Designing a minibinder against a Streptomyces AbiEii/AbiGii family protein

The target is a nucleotidyl transferase of the AbiEii/AbiGii toxin family from Streptomyces, possibly a single domain of it.

Target sequence: MDDLHRQLIRIGLDALAEDYGYALAGGYAVQAHRIVNRVSDDVDLFAPFGRASREMEQAAERITTAYEAAGYTVEQVHLTPTYTRLNVTDAALGAQSKVELVAEFLHHTPVDSDLGPVLHRDDVASGKTSALFTRAEVRDAIDVAG

Starting binder sequence: SMWADLEEAMFEQIEGESLRRGPLPPETVREVKRRARRAFRRLRRRAGGSEDPAELPRYERAVQAIIAQAFAEVV

This is the structural model for those sequences.
Amino acid sequence: MDDLHRQLIRIGLDALAEDYGYALAGGYAVQAHRIVNRVSDDVDLFAPFGRASREMEQAAERITTAYEAAGYTVEQVHLTPTYTRLNVTDAALGAQSKVELVAEFLHHTPVDSDLGPVLHRDDVASGKTSALFTRAEVRDAIDVAG
Amino acid sequence: SMWADLEEAMFEQIEGESLRRGPLPPETVREVKRRARRAFRRLRRRAGGSEDPAELPRYERAVQAIIAQAFAEVV
């Protein structure tokens, strides 16, 4: 993980973890749990759907303010109740990263890390950041609920 | 109701995911929604319209699976 992504994760979770319930997700959460070793160009932060979908605009404002206070330039590309996309630029180094906020169904308590809370591995495996679902698993889930 | 809330959540999540993946073309998003809605109606019927809060996590996981399958079939 390069220094830019480490900084964006630390600042993002400092801004959003306690007050908004966000935790590290996506490629860096997959890597943190050693599910697969993959490179990621994005920072993904997830929070529980019910809370996050009501608070998305406020969370987006909070993290934008935090990044700007740290000297980054922030462009808000998308903002919906369930999804925020930010482009965060370090103009001095000419480096940029995508930071995404997602409201998702989460069923486990996040685990602590040096950077802040990380999604539980069972939420990573079942979530949008994993390609572990198969057609058989989807059909079985529907049949069991029936 | 719990089922109305779940259906709304499903469509909101499809919208967000469509933006994240692209944005995807409107026709593609409509087809994903159509497939997801059909699967959702089957889930609700098989659950007998239960409003039991203890079952909500199970239904949420089923909705996640419905969304994933709908995108996989269309995209």

All structures and effects on binding described here come from a computer model, and none has been measured.

Q: What happens when the binder's third helix takes two mutations, Glu60 to Gln and Arg61 to Gly?

A: Predicted affinity decreases, and the starting design remains the incumbent, the best design so far. Gln60 still rests against target Phe105 but lacks the hydrogen bond that Glu60 makes to target His107. Arg61 also lies against His107, a contact that glycine gives up. The hold on this target loop seems to loosen, though this mutant alone cannot show which mutation is responsible.

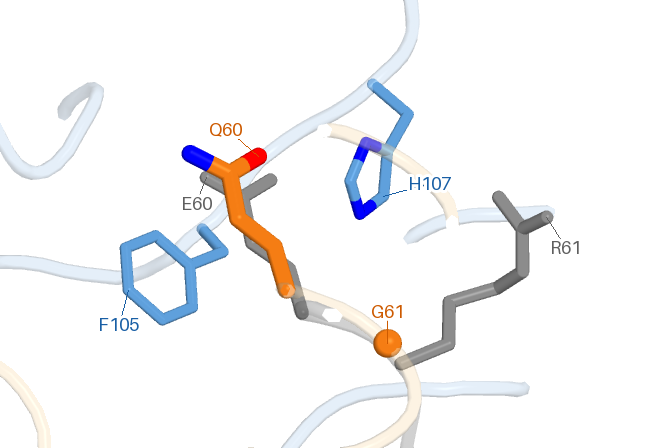
Binder Glu60 to Gln and Arg61 to Gly beside target Phe105 and His107, with old side chains gray, new ones orange and target residues blue. Each close-up shows one of several predicted models, with close polar atoms joined by dashes; a bond that most other predictions lack is treated as absent in the text.

Q: What does binder Glu60 to Gln do alone?

A: Predicted binding is essentially unchanged, and the incumbent stays. Position 60 again loses its hydrogen bond to target His107, while binder Gln64 picks one up. The previous loss therefore probably owes more to Gly61, which removes packing and tends to destabilize helices.

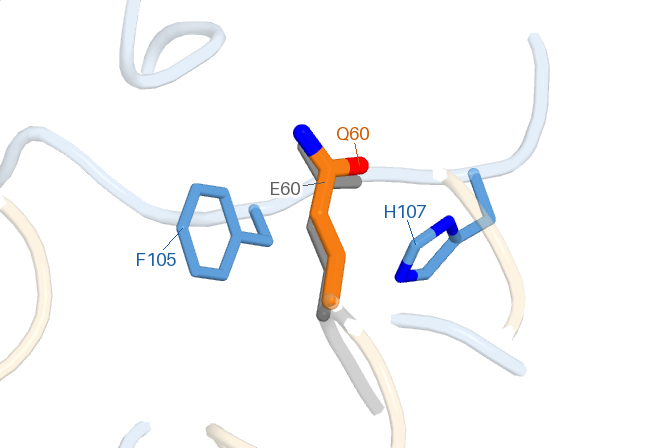
Binder Glu60 to Gln, with target Phe105 and His107.

Q: How does Tyr59 to Val, next door in the binder, fare?

A: It makes no appreciable difference to predicted affinity and is not kept. The tyrosine only grazes target Ala145, and valine finds no lasting partner, so the ring appears to add little.

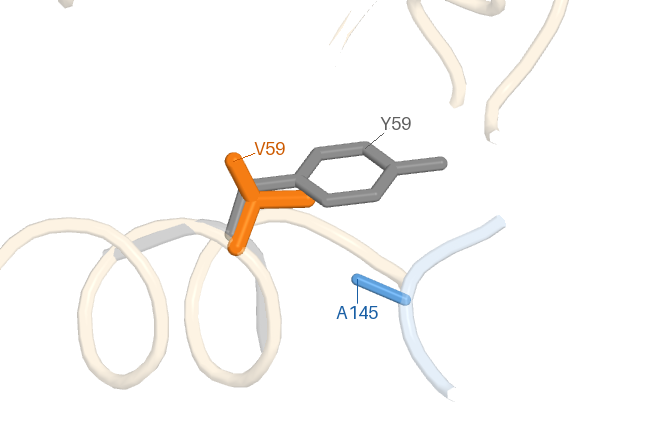
Binder Tyr59 to Val, near target Ala145.

Q: What follows from Gln64 to Phe, further along the binder's third helix?

A: Predicted affinity decreases sharply, and the mutant is dropped. Gln64 hydrogen bonds to target Glu104 and the backbone of Phe105. Phenylalanine can make neither bond, although it touches target Phe49, Glu104, Phe105 and Phe133. Binder Glu12 and Gln13 find new contacts, but Ala9 and Gln13 come away from target Phe105, and Glu60 loses its bond to target His107. The ring may be crowding out its neighbours.

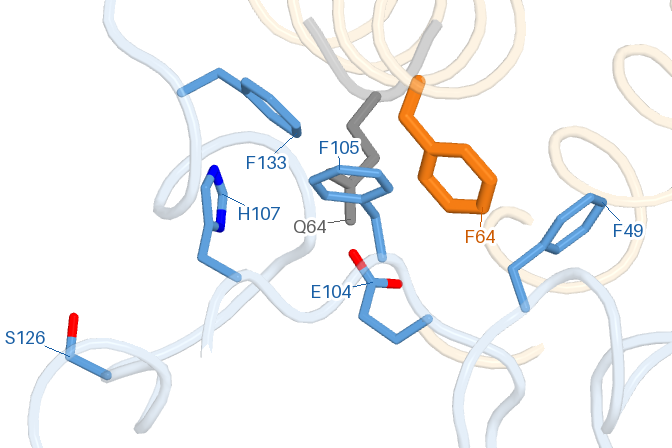
Binder Gln64 to Phe, with target residues including Phe49, Glu104, Phe105 and Phe133.

Q: And binder Gln64 to Ser?

A: Predicted binding is improved, and this mutant becomes the incumbent. Serine only brushes target Glu104 and Phe105, and the binder shifts on the target. Glutamine's hydrogen bonds are evidently dispensable. Taken with the phenylalanine result, this suggests that a small side chain here lets the surrounding surfaces settle together.

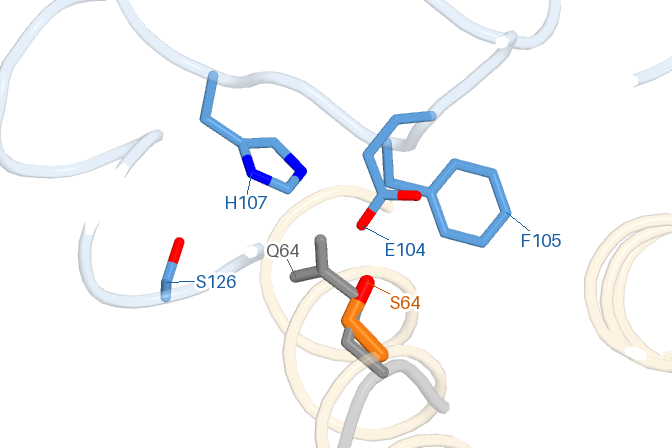
Binder Gln64 to Ser, with target Glu104, Phe105, His107 and Ser126.

Q: With Ser64 in place, what is the effect of binder Glu60 to Asp?

A: The mutant is a far poorer predicted binder, so Glu60 stays. The model cannot place it reliably, leaving its contacts unknown. Aspartate keeps the charge but is one carbon shorter, whereas the tolerated glutamine keeps the length. Reaching target Phe105 and His107 may matter more than being negative.

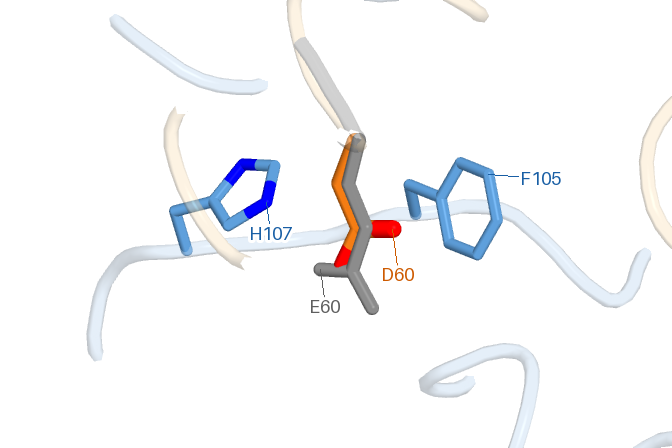
Binder Glu60 to Asp, laid onto the earlier design's pose, with target Phe105 and His107.

Q: What comes of Ala72 to Trp, near the binder's C terminus?

A: Predicted affinity stays about level, and alanine is retained. Where alanine has no stable contact, tryptophan leans on target Arg135. The pose moves, bringing binder Leu43, Arg46 and Ile66 against target Ala145, Gly146 and Ile142, respectively. The contacts do not explain why this added packing brings no gain.

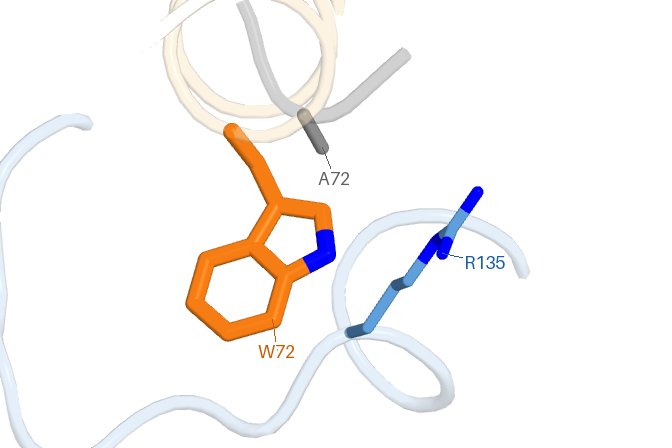
Binder Ala72 to Trp, beside target Arg135.

Q: How do Leu19 to Met and Arg21 to His, in the binder's first helix, fare together?

A: Predicted binding is reduced, and neither is kept. Methionine meets target His78 and Tyr83 as leucine does, position 21 has no steady partner in either form, and the binder repositions. Branched leucine may fit those rings better, or histidine may support the helix less well than arginine, but the contacts leave the cause open.

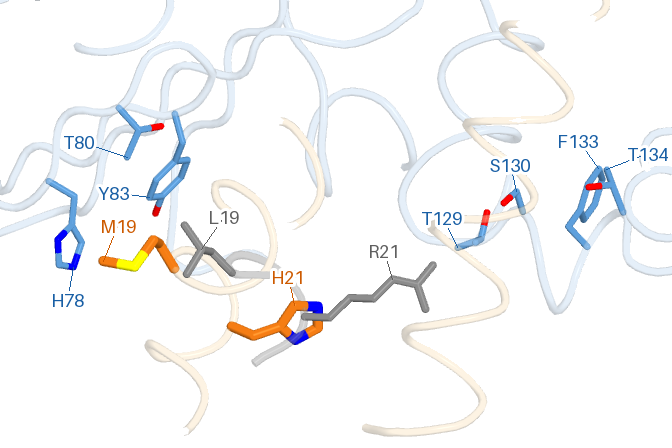
Binder Leu19 to Met and Arg21 to His, with target residues including His78, Thr80 and Tyr83.

Q: What about Ala9 to Arg, earlier in that binder helix?

A: There is a large decrease in predicted affinity, and the incumbent stands. Alanine's methyl group nestles against target Phe49 and Phe105, while the mutant has no trustworthy bound arrangement. A long, charged side chain probably fits badly against this aromatic patch.

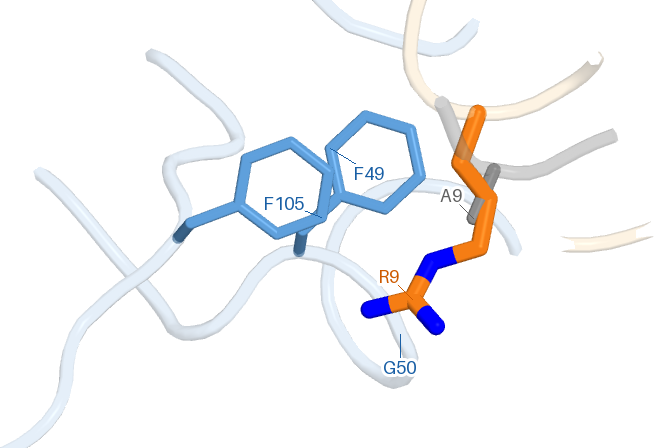
Binder Ala9 to Arg, with target Phe49, Gly50 and Phe105.

Q: What does Glu12 to Asp do, one turn along the binder's first helix?

A: It leaves predicted binding about the same and is not adopted. Both residues make a backbone hydrogen bond with target Thr82, which plausibly explains why shortening the side chain matters so little here.

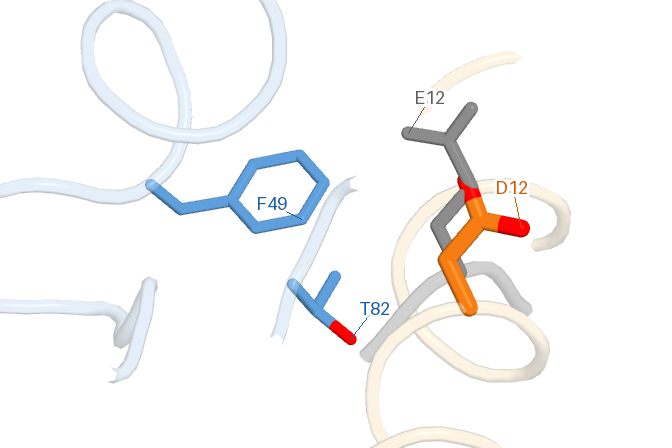
Binder Glu12 to Asp, with target Phe49 and Thr82.

Q: What if Gly16 to Gln in the binder's first helix is paired with Arg61 to Gly in its third?

A: Predicted binding is greatly reduced, and the pair is discarded. Gly16 skims target Thr80, Thr82 and Tyr83. Glutamine hydrogen bonds to target Thr82 and the backbone of Ala103, and presses on Tyr83 and Val102. However, the pose changes, binder Glu12 trades its backbone bond to target Thr82 for packing, and position 61 lets go of target His107. Gly61 is already suspect, and Gln16 may displace the helix, but their effects cannot be separated.

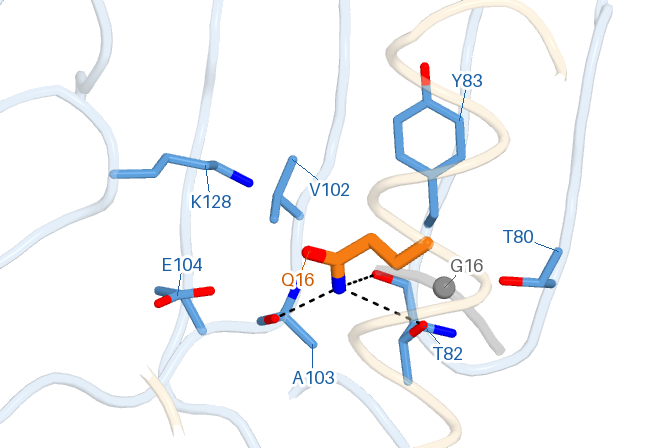
Binder Gly16 to Gln, with target residues including Thr82, Tyr83, Val102 and Ala103.

Q: How does the binder respond to Glu12 to Tyr with Gln13 to Trp?

A: It becomes a much poorer predicted binder, so the incumbent holds. In the incumbent, Glu12 bonds to target Thr82 and Gln13 lies on target Phe49 and Phe105. The mutant's placement is too uncertain to read contacts from. Adjacent large rings may be too bulky here, though either alone could be responsible.

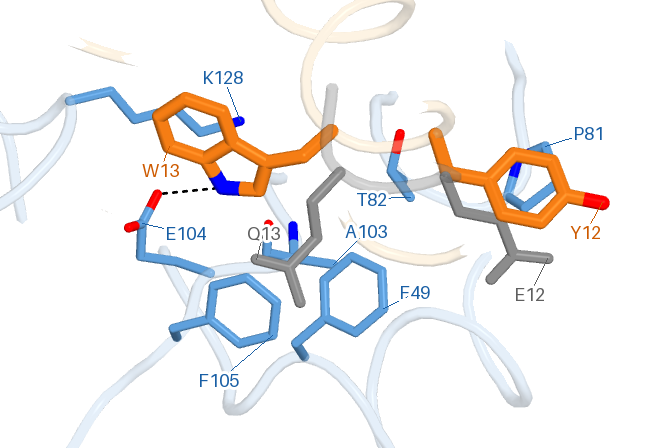
Binder Glu12 to Tyr and Gln13 to Trp, with target residues including Phe49, Pro81, Thr82 and Phe105.

Q: What about Gln13 to Met with Glu17 to Arg, a turn apart on the binder's first helix?

A: Predicted affinity increases, and both join Ser64 in the incumbent. Methionine keeps the contacts with target Phe49 and Phe105 and also touches Glu104. Whereas Glu17 has no regular partner, Arg17 forms a salt bridge with target Glu104. Binder Arg20 and Arg46 also gain packing on target Phe46 and Gly146, respectively. A flexible nonpolar chain should suit the aromatic patch, and a positive charge the nearby acid, but neither mutation can be credited alone.

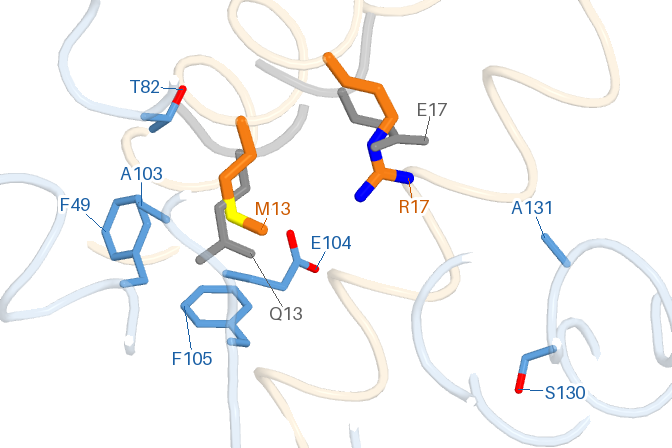
Binder Gln13 to Met and Glu17 to Arg, with target residues including Phe49, Glu104 and Phe105.

Q: Back on the binder's third helix, what do Glu60 to Ser and Ala62 to Met do?

A: Predicted affinity decreases steeply, and both are set aside. Serine still touches target Phe105 but loses the bond to His107. Ala62 is only faintly in contact with target Ala141 and Ala145, while methionine settles against Val138 and Ala141. The result fits a need for length at position 60, although the bulk of Met62 could also be the cause.

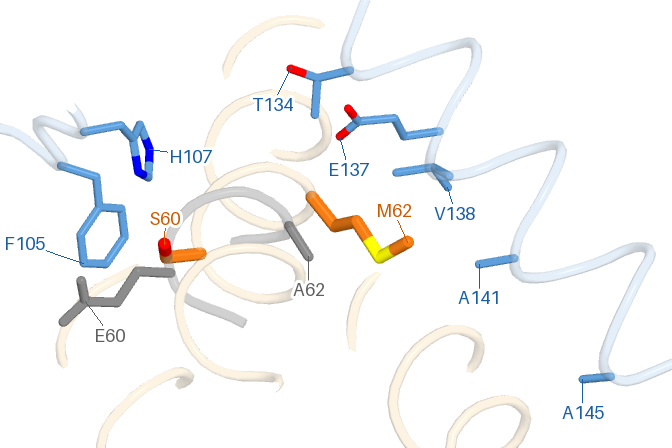
Binder Glu60 to Ser and Ala62 to Met, with target residues including Phe105, His107, Val138 and Ala141.

Q: What is the effect of binder Ala72 to Asn?

A: Predicted binding is effectively unchanged, and Ala72 stays. Neither side chain engages the target consistently, and binder Arg46 slips off target Gly146 at no evident cost. As with tryptophan, position 72 looks permissive.

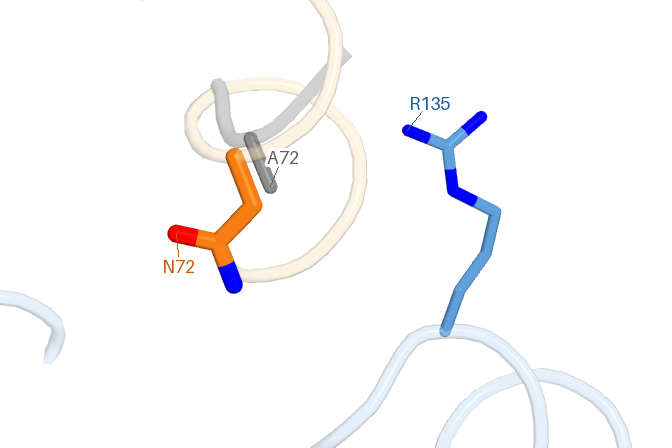
Binder Ala72 to Asn, near target Arg135.

Q: How does Glu12 to Leu, in the binder's first helix, fare?

A: This mutant is a better predicted binder and takes over as the incumbent. Leucine preserves the backbone hydrogen bond with target Thr82 and adds packing against Phe49 and Pro81, while binder Arg46 loses touch with target Gly146. Leucine probably extends the nonpolar surface of binder Ala9 and Met13 in a way that glutamate and aspartate cannot.

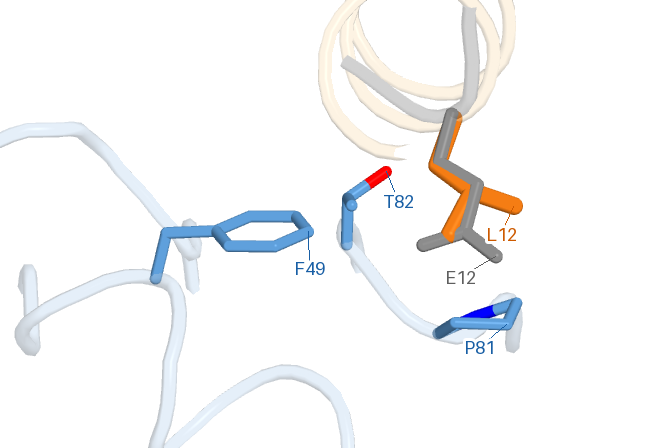
Binder Glu12 to Leu, with target Phe49, Pro81 and Thr82.

Q: What happens with Tyr59 to Leu and Glu60 to Gln in the binder's third helix?

A: Predicted affinity holds roughly steady, and the incumbent is retained. Position 59 has no persistent contact before or after. Gln60 stays on target Phe105 and packs against His107 instead of hydrogen bonding to it, while binder Gln69 leaves target Val138. Again, a side chain of glutamate's length seems sufficient.

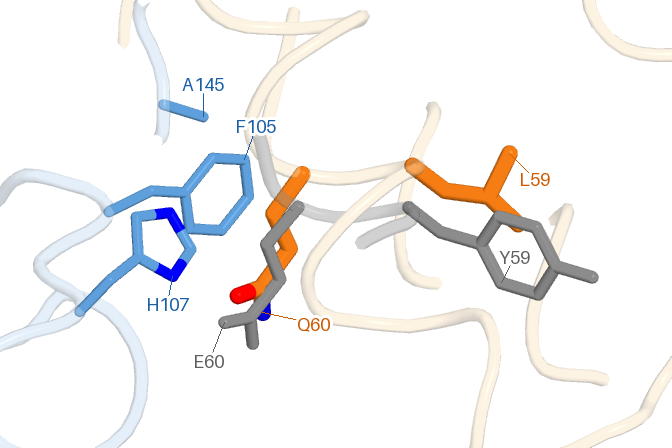
Binder Tyr59 to Leu and Glu60 to Gln, with target Phe105, His107 and Ala145.

The best design overall carries Glu12 to Leu, Gln13 to Met, Glu17 to Arg and Gln64 to Ser. It is a far better predicted binder than the starting design, and its interface is modelled with confidence.

Final binder sequence: SMWADLEEAMFLMIEGRSLRRGPLPPETVREVKRRARRAFRRLRRRAGGSEDPAELPRYERAVSAIIAQAFAEVV

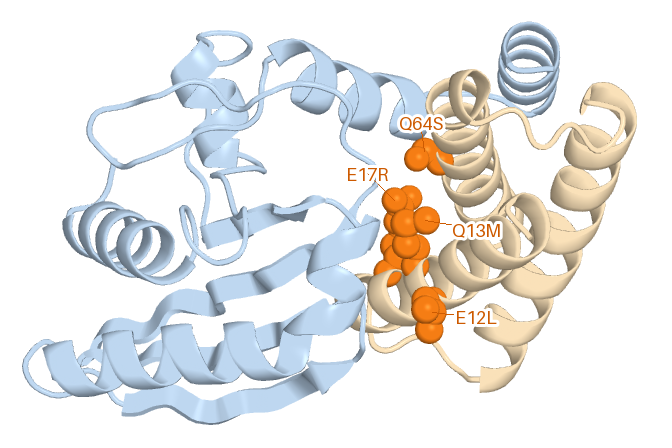
The whole final complex, with the target pale blue, the binder pale orange and side chains that differ from the start as orange spheres.

Against this target, the predictions favor a binder whose first helix covers target Phe49, Pro81 and Phe105 with nonpolar side chains: small Ala9 and medium-sized Leu12 and Met13. Further along, they favor positive charges facing the target's acids, with binder Arg17 (introduced together with Met13) paired to Glu104, and binder Arg20 to Asp44 and Glu100. Binder Leu19 supplies nonpolar packing against target His78 and Tyr83.

On the binder's third helix, they favor glutamate or glutamine at 60 to reach target Phe105 and His107, arginine at 61 against His107, and a small serine at 64. Binder Val63 also lies on target Phe105, and binder Arg46 and Glu73 form salt bridges with target Asp143 and Arg135, respectively, though no mutant tests these. Binder positions 59 and 72 appear to matter little.

In the binder, the predictions argue against arginine at 9, aspartate at 60 and phenylalanine at 64, and probably glycine at 61. Tyr12 with Trp13, Met19 with His21, Gln16 with Gly61, and Ser60 with Met62 are disfavored as pairs. Side chains that fit the available space seem to count for more than added contacts alone.